The target is a DUF2247 family protein from Erwinia amylovora.

Target sequence: MKEICSGFEKENDATIKNKWLFIVLSWLWNNRDYFEDPLNEVEIIYSDFNYPSEIEGFVKYMPPSDEYAPSAHTQTENINHLMDNWKEYLEKKSAIFKV

Starting nanobody, numbered sequentially along the chain: QVQLQESGGGLVQAGGSLRLSCAASGRTDDIRGMGWFRQAPGKEREFVAAINLRIGGTKYVDSVKGRFTISRDNSKNTVYLEMNSLKPEDTAVYYCGAMTPHSSGRVTPESVDYWGQGTQVTVSS

Backbone model:
Amino acid sequence: MKEICSGFEKENDATIKNKWLFIVLSWLWNNRDYFEDPLNEVEIIYSDFNYPSEIEGFVKYMPPSDEYAPSAHTQTENINHLMDNWKEYLEKKSAIFKV
Amino acid sequence: QVQLQESGGGLVQAGGSLRLSCAASGRTDDIRGMGWFRQAPGKEREFVAAINLRIGGTKYVDSVKGRFTISRDNSKNTVYLEMNSLKPEDTAVYYCGAMTPHSSGRVTPESVDYWGQGTQVTVSS
């Protein structure tokens, strides 16, 4: 793989990848109404970014990382919880990256 | 309808290795997630490892990270759990679980749609 920015040496690939992850997930959030199931697109993004643990809270068919108990809720409530986690991620990252 | 059959359990000394298999049969094209759970005597069934079958993402409980590996063979509808550096604390009945698109979207014992019968793993000191 050819390094086109070797003279600028932004060496923390994880930081660059996390910024792009945020940008893509933010775009998808803002355009989610154009998708039949935007959480399916989140799964694809998760795979494309090599399974970043920080977004696992809103990836379908993964174990939960919070105290939410899916068995006590409907499928609609469980999906809405994933959407809430996605929104929370974007809000946290927006504060970090826009600063 | 999906049937899950575990195999590969047994007795092993601490530090040893085992490989569990879970063979899925029936209408397996509806399965979106599969995982391994375990239940020690007198304890609740706990999550061990899971794989999202659409995209291949995996997740492990912290106590097994670096020692256990979940993998799949989609052409055979089989998932595996490679267990290395086994400890007496790993002693349990290991269950394979599968979930379909109708479930809660997360992998928990309560969201699993199909269970295997379980296979005993016993780790002696």
């Amino acid at each position: 793989m050819k390094e086109i920015c070797s003279g600028f040496e932004k060496e923390n690939d994880a930081t660059i990848k996390n910024k792009w992850l945020f940008i893509v997930l933010s775009w998808l959030w803002n355009n989610r109404d154009y998708f039949e199931d935007p959480l399916n697109e989140v799964e694809i993004i998760y795979s494309d970014f090599n399974y970043p643990s920080e977004i696992e809270g809103f990836v379908k068919y993964m174990p939960p990382s919070d105290e939410y108990a899916p068995s006590a809720h409907t499928q609609t409530e469980n999906i809405n919880h994933l959407m809430d986690n996605w929104k929370e991620y974007l809000e946290k990252k927006s504060a970090i990256f826009k600063v | 309808q999906v049937q899950l059959q575990e195999s590969g359990g047994g007795l092993v000394q601490a530090g040893g290795s085992l490989r569990l298999s879970c063979a899925a049969s029936g209408r397996t094209d509806d399965i979106r997630g599969m995982g391994w759970f375990r239940q020690a005597p007198g304890k609740e069934r706990e999550f061990v490892a899971a794989i999202n079958l659409r995209i291949g993402g995996t997740k492990y409980v912290d106590s097994v990270k670096g020692r256990f590996t979940i993998s799949r063979d989609n052409s055979k509808n089989t998932v595996y759990l490679e267990m290395n550096s086994l400890k007496p604390e790993d002693t349990a009945v290991y269950y394979c679980g599968a979930m379909t698109p109708h479930s809660s979207g997360r992998v928990t014992p309560e969201s699993v749609d199909y269970w295997g019968q379980g296979t005993q793993v016993t780790v002696s000191s």

All structures and binding outcomes here are computed predictions, and none comes from an experiment.

Following R106W in CDR3, how does the mutant compare with the starting design, our first template?

Prediction: It binds better. Arg106 hydrogen-bonds to the backbone of target Gly57 and lies against Pro64, Pro70 and Leu82. Tryptophan gives up Gly57, keeps the other three, adds Pro63, Asn78 and His81, and hydrogen-bonds to the Asn78 backbone. A broad ring probably suits this proline-rich pocket. The mutant becomes the template.

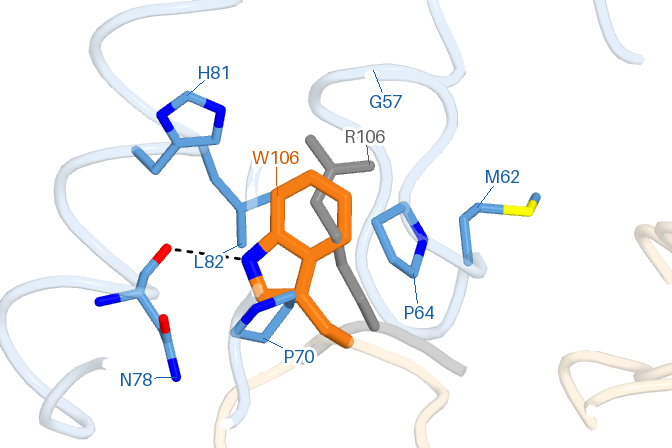
R106W near target Gly57, Pro64, Pro70, Asn78 and Leu82, with the old side chain gray, the new one orange and target residues blue. Here and below, any dashes link polar atoms that lie close in one sampled model; a bond that most other predictions lack is treated as absent in the text.

Consider R54N in CDR2 with V107A in CDR3. Does the pair raise, lower or preserve binding?

Prediction: It roughly preserves it. Asn54 loses arginine's salt bridge to target Glu43. Ala107 no longer reaches target Tyr61 but retains Pro63 and the backbone hydrogen bond with Met62. The contacts do not explain why these losses cost so little. The template stays.

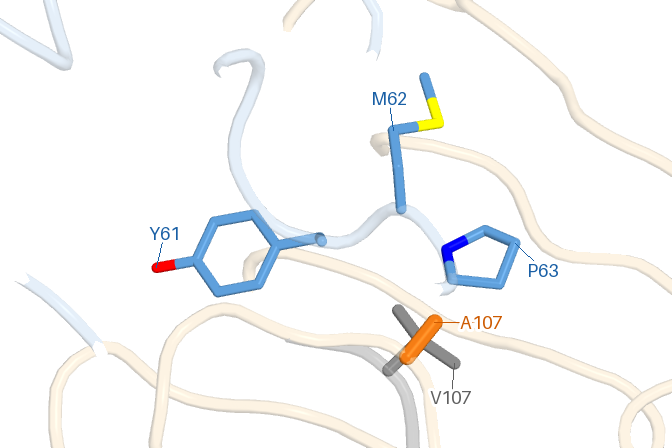
V107A beside target Tyr61, Met62 and Pro63.

Does M99N in CDR3 leave binding unchanged?

Prediction: No, binding drops sharply. Met99 rests against target Tyr61, and with asparagine the complex cannot be modelled reliably. A short polar amide is probably a poor substitute for a flexible, nonpolar chain beside that ring. Met99 is kept.

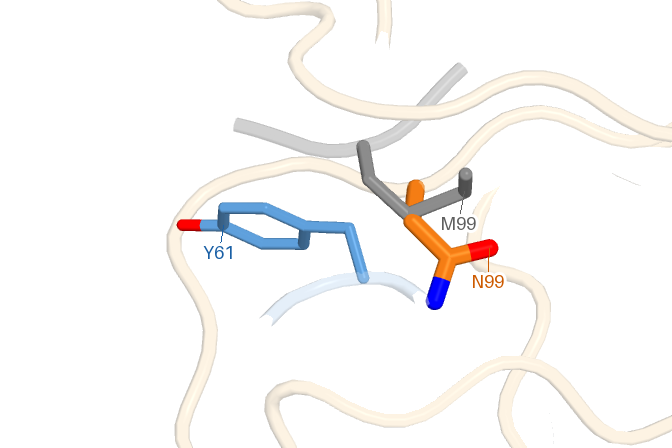
M99N beside target Tyr61.

If we make P101W in CDR3, do we lose affinity?

Prediction: Yes, affinity falls. Proline and tryptophan both only graze target Tyr61, although binder Trp106 gains a contact with target Tyr68. The contacts do not account for the decline, but proline may help hold the loop's shape. Pro101 remains.

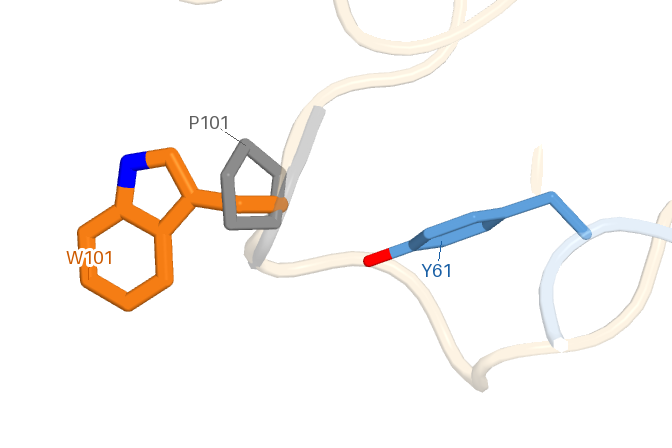
P101W beside target Tyr61.

Following G57L in CDR2 and H102Y in CDR3, how does binding compare with the template's?

Prediction: It is much weaker, and no dependable pose emerges. In the template, binder Gly57 brushes target Tyr46 and Tyr51, while the His102 backbone hydrogen-bonds to target Gln75. This mutant alone cannot show which replacement is responsible, and neither is kept.

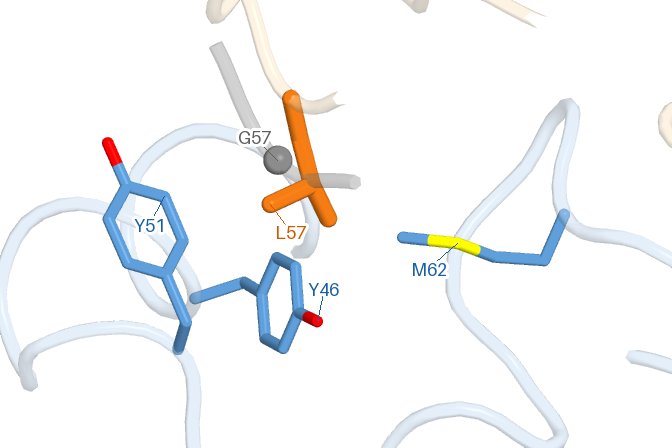
G57L near target Tyr46, Tyr51 and Met62.

Consider N52I in CDR2. Does it raise, lower or preserve binding?

Prediction: It raises it greatly. Asn52 hydrogen-bonds to target Glu43, whereas isoleucine packs against that residue. A compact, branched hydrocarbon may fill this space better, while binder Arg54 still supplies a partner for the glutamate's charge. This mutant is the new template.

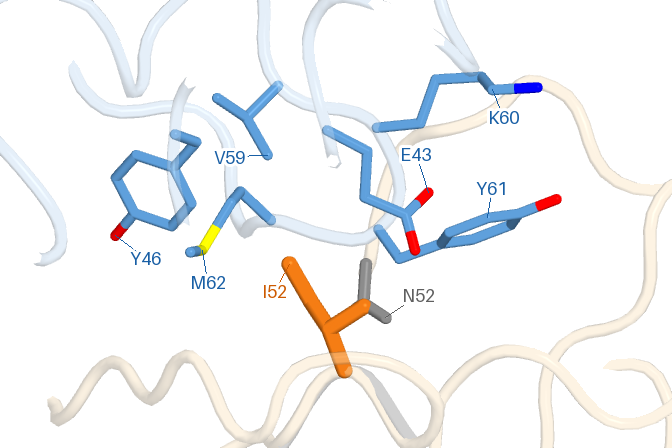
N52I among target Glu43, Tyr46, Tyr61 and Met62.

Do P101F and S104E, both in CDR3, leave binding unchanged?

Prediction: No, binding falls steeply, with no trustworthy pose. Pro101 lightly touches target Tyr61 and Gln75, and Ser104 sits against target Gln75 and Asn78. A bulky ring could disturb the loop and a longer, charged side chain could fit poorly, but the effects cannot be separated. Both are discarded.

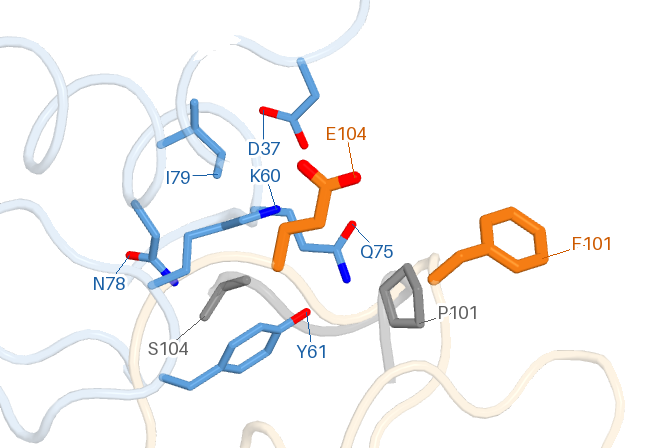
P101F and S104E near target Tyr61, Gln75 and Asn78.

If we make R54T in CDR2, do we lose affinity?

Prediction: Yes, a great deal. In this template, Arg54 forms a salt bridge with target Glu43, hydrogen-bonds to the Asn40 backbone and leans on Ile44. Threonine manages only a hydrogen bond to Glu43, and binder Ile52 loses its contact there too. Arginine's reach and charge appear valuable here, though the earlier template tolerated R54N alongside V107A, so context may matter. Arg54 stays.

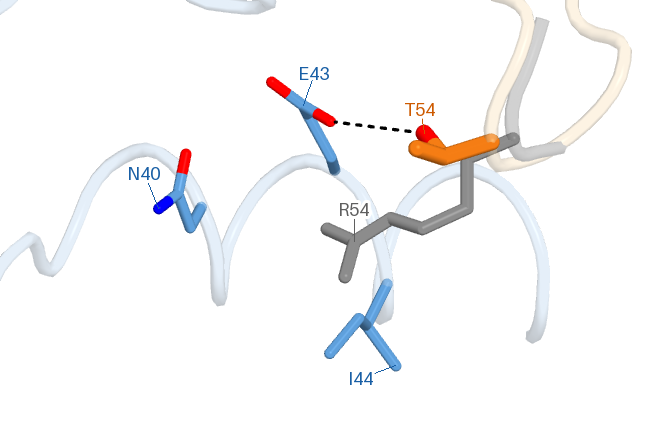
R54T beside target Asn40, Glu43 and Ile44.

Following S104V in CDR3, how does the mutant compare with the template?

Prediction: It binds far worse. Valine touches target Gln75 and Asn78 just as serine does, but neighboring binder Ser103 loses its backbone hydrogen bond to Gln75. That seems too little to explain the whole drop; a small polar residue may simply fit these amides better. Ser104 is retained.

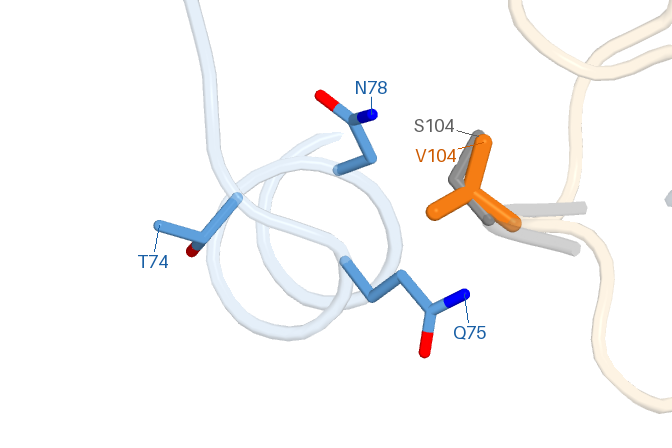
S104V near target Thr74, Gln75 and Asn78.

Consider I55F with G57F, both in CDR2. Do they raise, lower or preserve binding?

Prediction: They lower it severely, leaving the binder's placement uncertain. Ile55 nestles against target Glu43, Tyr46 and Ser47, and its backbone hydrogen-bonds to Tyr51. Binder Gly57 skims the same tyrosines. The added rings may overcrowd this patch, though neither can be singled out. The template stands.

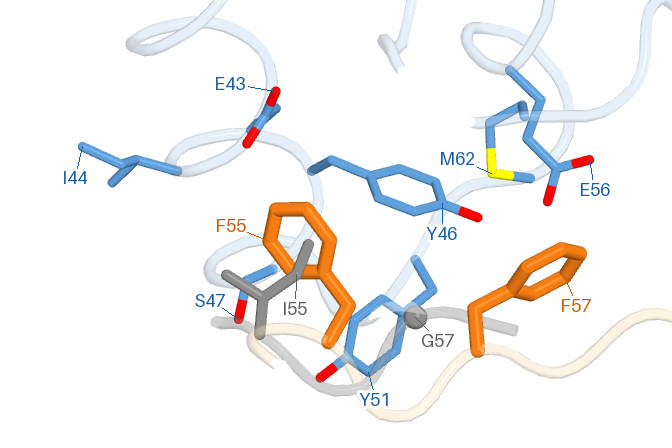
I55F and G57F near target Glu43, Tyr46, Ser47 and Tyr51.

Does I52L in CDR2 leave binding unchanged?

Prediction: No, binding goes down a long way. Leucine contacts target Tyr61 instead of Glu43. Binder Val107 picks up target Pro63, but Arg54 loses target Ile44 and Ser103 loses its hydrogen bond to target Gln75. Since leucine and isoleucine are isomers, the position of the branch probably matters more than hydrophobicity alone. Ile52 stays.

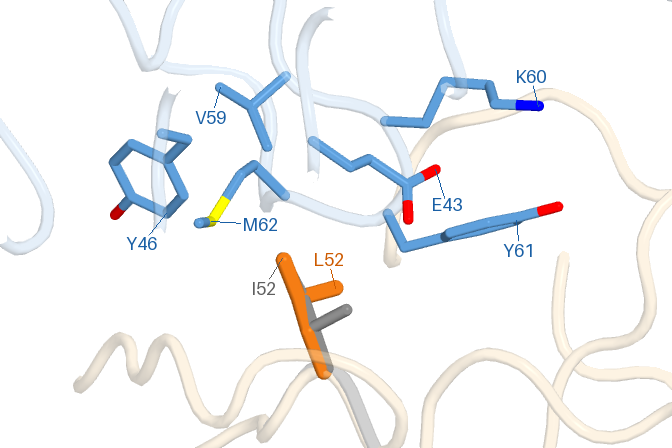
I52L among target Glu43, Tyr46, Tyr61 and Met62.

If we make G57L by itself, do we lose affinity?

Prediction: Yes, heavily, and no reliable complex is found. This replacement is therefore damaging even without H102Y. Binder Gly57 makes only faint contact with target Tyr46 and Tyr51, so its value may lie in leaving room or allowing a particular CDR2 turn. Glycine is kept.

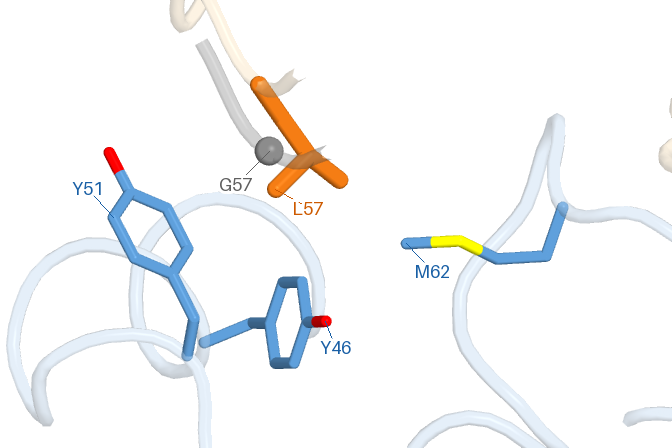
G57L alone, near target Tyr46, Tyr51 and Met62.

Following S104K and G105A in CDR3, how does binding compare with the template's?

Prediction: It is far weaker. Lys104 trades serine's packing against target Gln75 and Asn78 for a backbone hydrogen bond to Asn78. Ala105 keeps glycine's backbone bond with target Tyr61, while a bond to Gln75 passes from binder His102 to Pro101. The loop seems to settle differently, but neither replacement can be blamed alone. Neither is adopted.

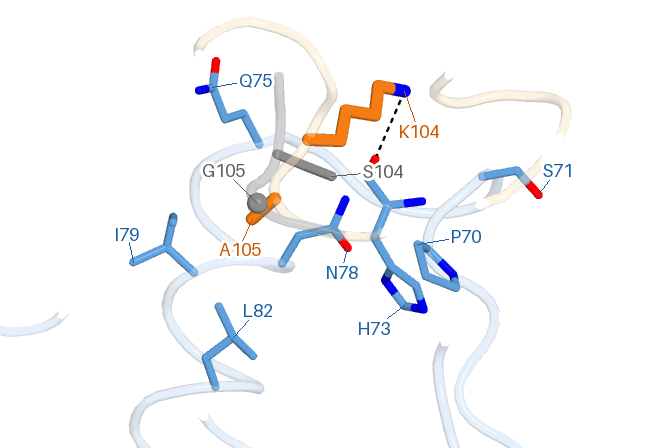
S104K and G105A near target Gln75, Asn78, Ile79 and Leu82.

Consider W106Y with V107I in CDR3. Do they raise, lower or preserve binding?

Prediction: They raise it. Tyr106 keeps target Pro63, Pro64, Tyr68, Pro70, Asn78 and Leu82, giving up His81 and the hydrogen bond to Asn78. Ile107 retains valine's hold on target Tyr61 and Met62 and adds Pro63. Elsewhere in the binder, Ile52 gains target Tyr61, while Ser103 loses its bond to Gln75 and Thr108 leaves Pro64. Snugger nonpolar packing may explain the gain, but credit belongs to the pair, and both enter the template.

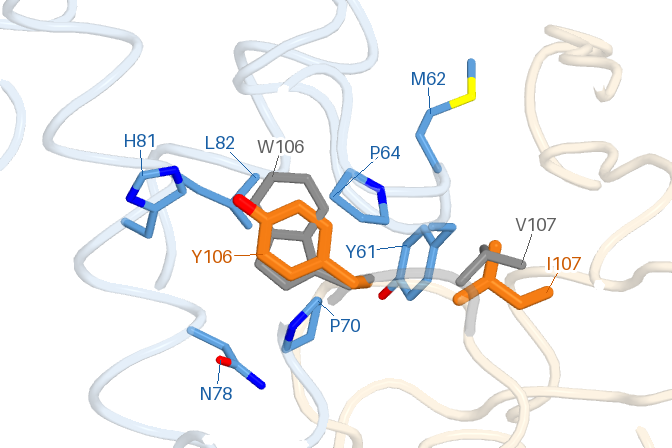
W106Y and V107I near target Tyr61, Met62, Pro64, Pro70 and Leu82.

Do G33R in CDR1 and G57S in CDR2 leave binding unchanged?

Prediction: No, binding drops drastically and the pose is unresolved. Binder Gly33 lies just within reach of target Tyr61, and binder Gly57 of target Tyr46, Tyr51 and Met62. Either site may lack room for a side chain. Both glycines remain.

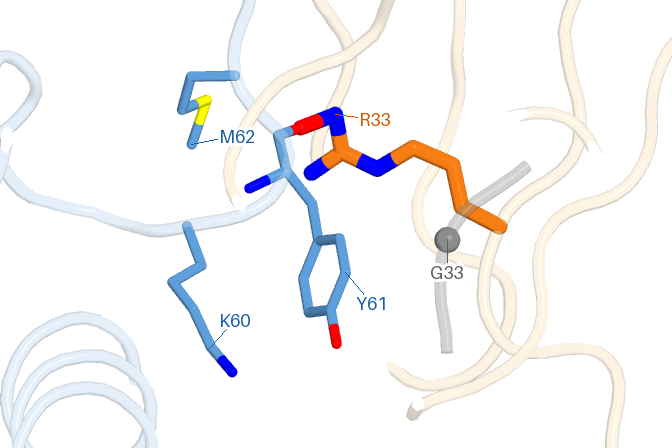
G33R near target Lys60, Tyr61 and Met62.

If we make I55V in CDR2 and I107F in CDR3, do we lose affinity?

Prediction: No, affinity is about the same. Val55 stops packing against target Tyr46 and Tyr51 but keeps Glu43, Ser47 and the backbone bond to Tyr51. Binder Ile52 now reaches Tyr46, perhaps compensating. Phe107 loses target Pro63 while retaining Tyr61 and the backbone bond with Met62. The template is unchanged.

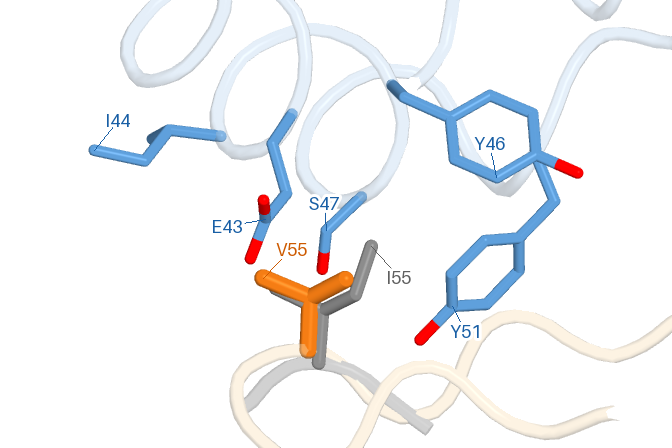
I55V near target Glu43, Tyr46, Ser47 and Tyr51.

Following R32E in CDR1 and I55T in CDR2, how does the mutant compare with the template?

Prediction: It binds worse, in a shifted pose. Glu32 keeps arginine's packing against target Tyr61 and adds a hydrogen bond to it. Thr55 abandons isoleucine's partners for target Asn40. Binder Lys59 takes over the salt bridge to target Glu43 from Arg54, and Thr58 bonds to target Tyr51. A polar residue at 55 may loosen CDR2's grip, but its effect is not isolated. Both replacements are dropped.

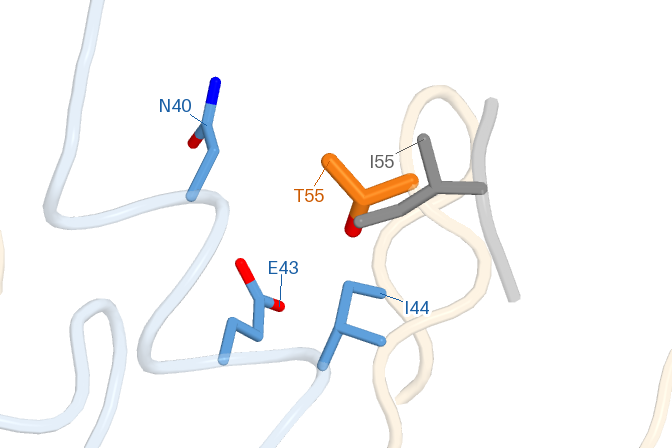
I55T near target Asn40, Glu43 and Ile44, with the old binder laid onto the new pose.

Consider R54P in CDR2 with G105A in CDR3. Do they raise, lower or preserve binding?

Prediction: They lower it sharply. Pro54 keeps none of arginine's contacts with target Asn40, Glu43 and Ile44, and binder Ile52 and Ile55 also leave Glu43. Ala105 retains the backbone bond with target Tyr61, adds one to Gln75 and touches Asn78 and Ile79. Disruption of CDR2 is plausible, although alanine may contribute. The template stays.

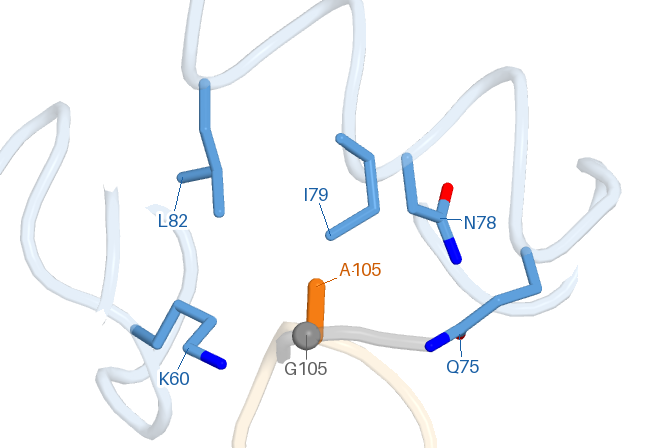
G105A near target Gln75, Asn78, Ile79 and Leu82.

The best design overall carries N52I, R106Y and V107I. Its interface is modelled with confidence, and it is predicted to bind far better than the starting nanobody.

Final sequence: QVQLQESGGGLVQAGGSLRLSCAASGRTDDIRGMGWFRQAPGKEREFVAAIILRIGGTKYVDSVKGRFTISRDNSKNTVYLEMNSLKPEDTAVYYCGAMTPHSSGYITPESVDYWGQGTQVTVSS

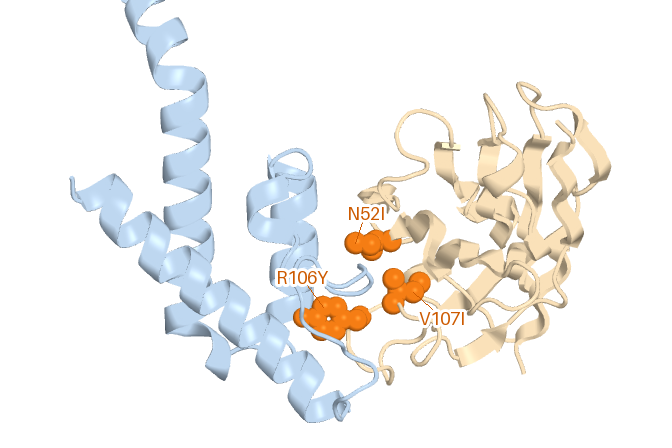
The final complex, with the target pale blue, the binder pale orange and side chains that differ from the start shown as orange spheres.

The predictions favor a binder that grips the target's Tyr61 to Pro64 loop through backbone hydrogen bonds from positions 105 and 107, surrounded by nonpolar packing. They favor an aromatic ring at 106, among the target's prolines and Leu82, and methionine at 99, against target Tyr61. Position 107 appears to accept several nonpolar sizes, though each was tried with another replacement.

Around target Glu43 and Tyr46, the preferred binder residues are isoleucine at 52, arginine at 54 and a branched aliphatic residue at 55, with Lys59 pairing with target Glu56. The predictions argue against leucine at 52, threonine at 54, asparagine at 99, and added bulk at Gly57, Pro101 or Ser104. Binder Gly33 and Gly105 are also best left alone, although the evidence there comes only from paired replacements.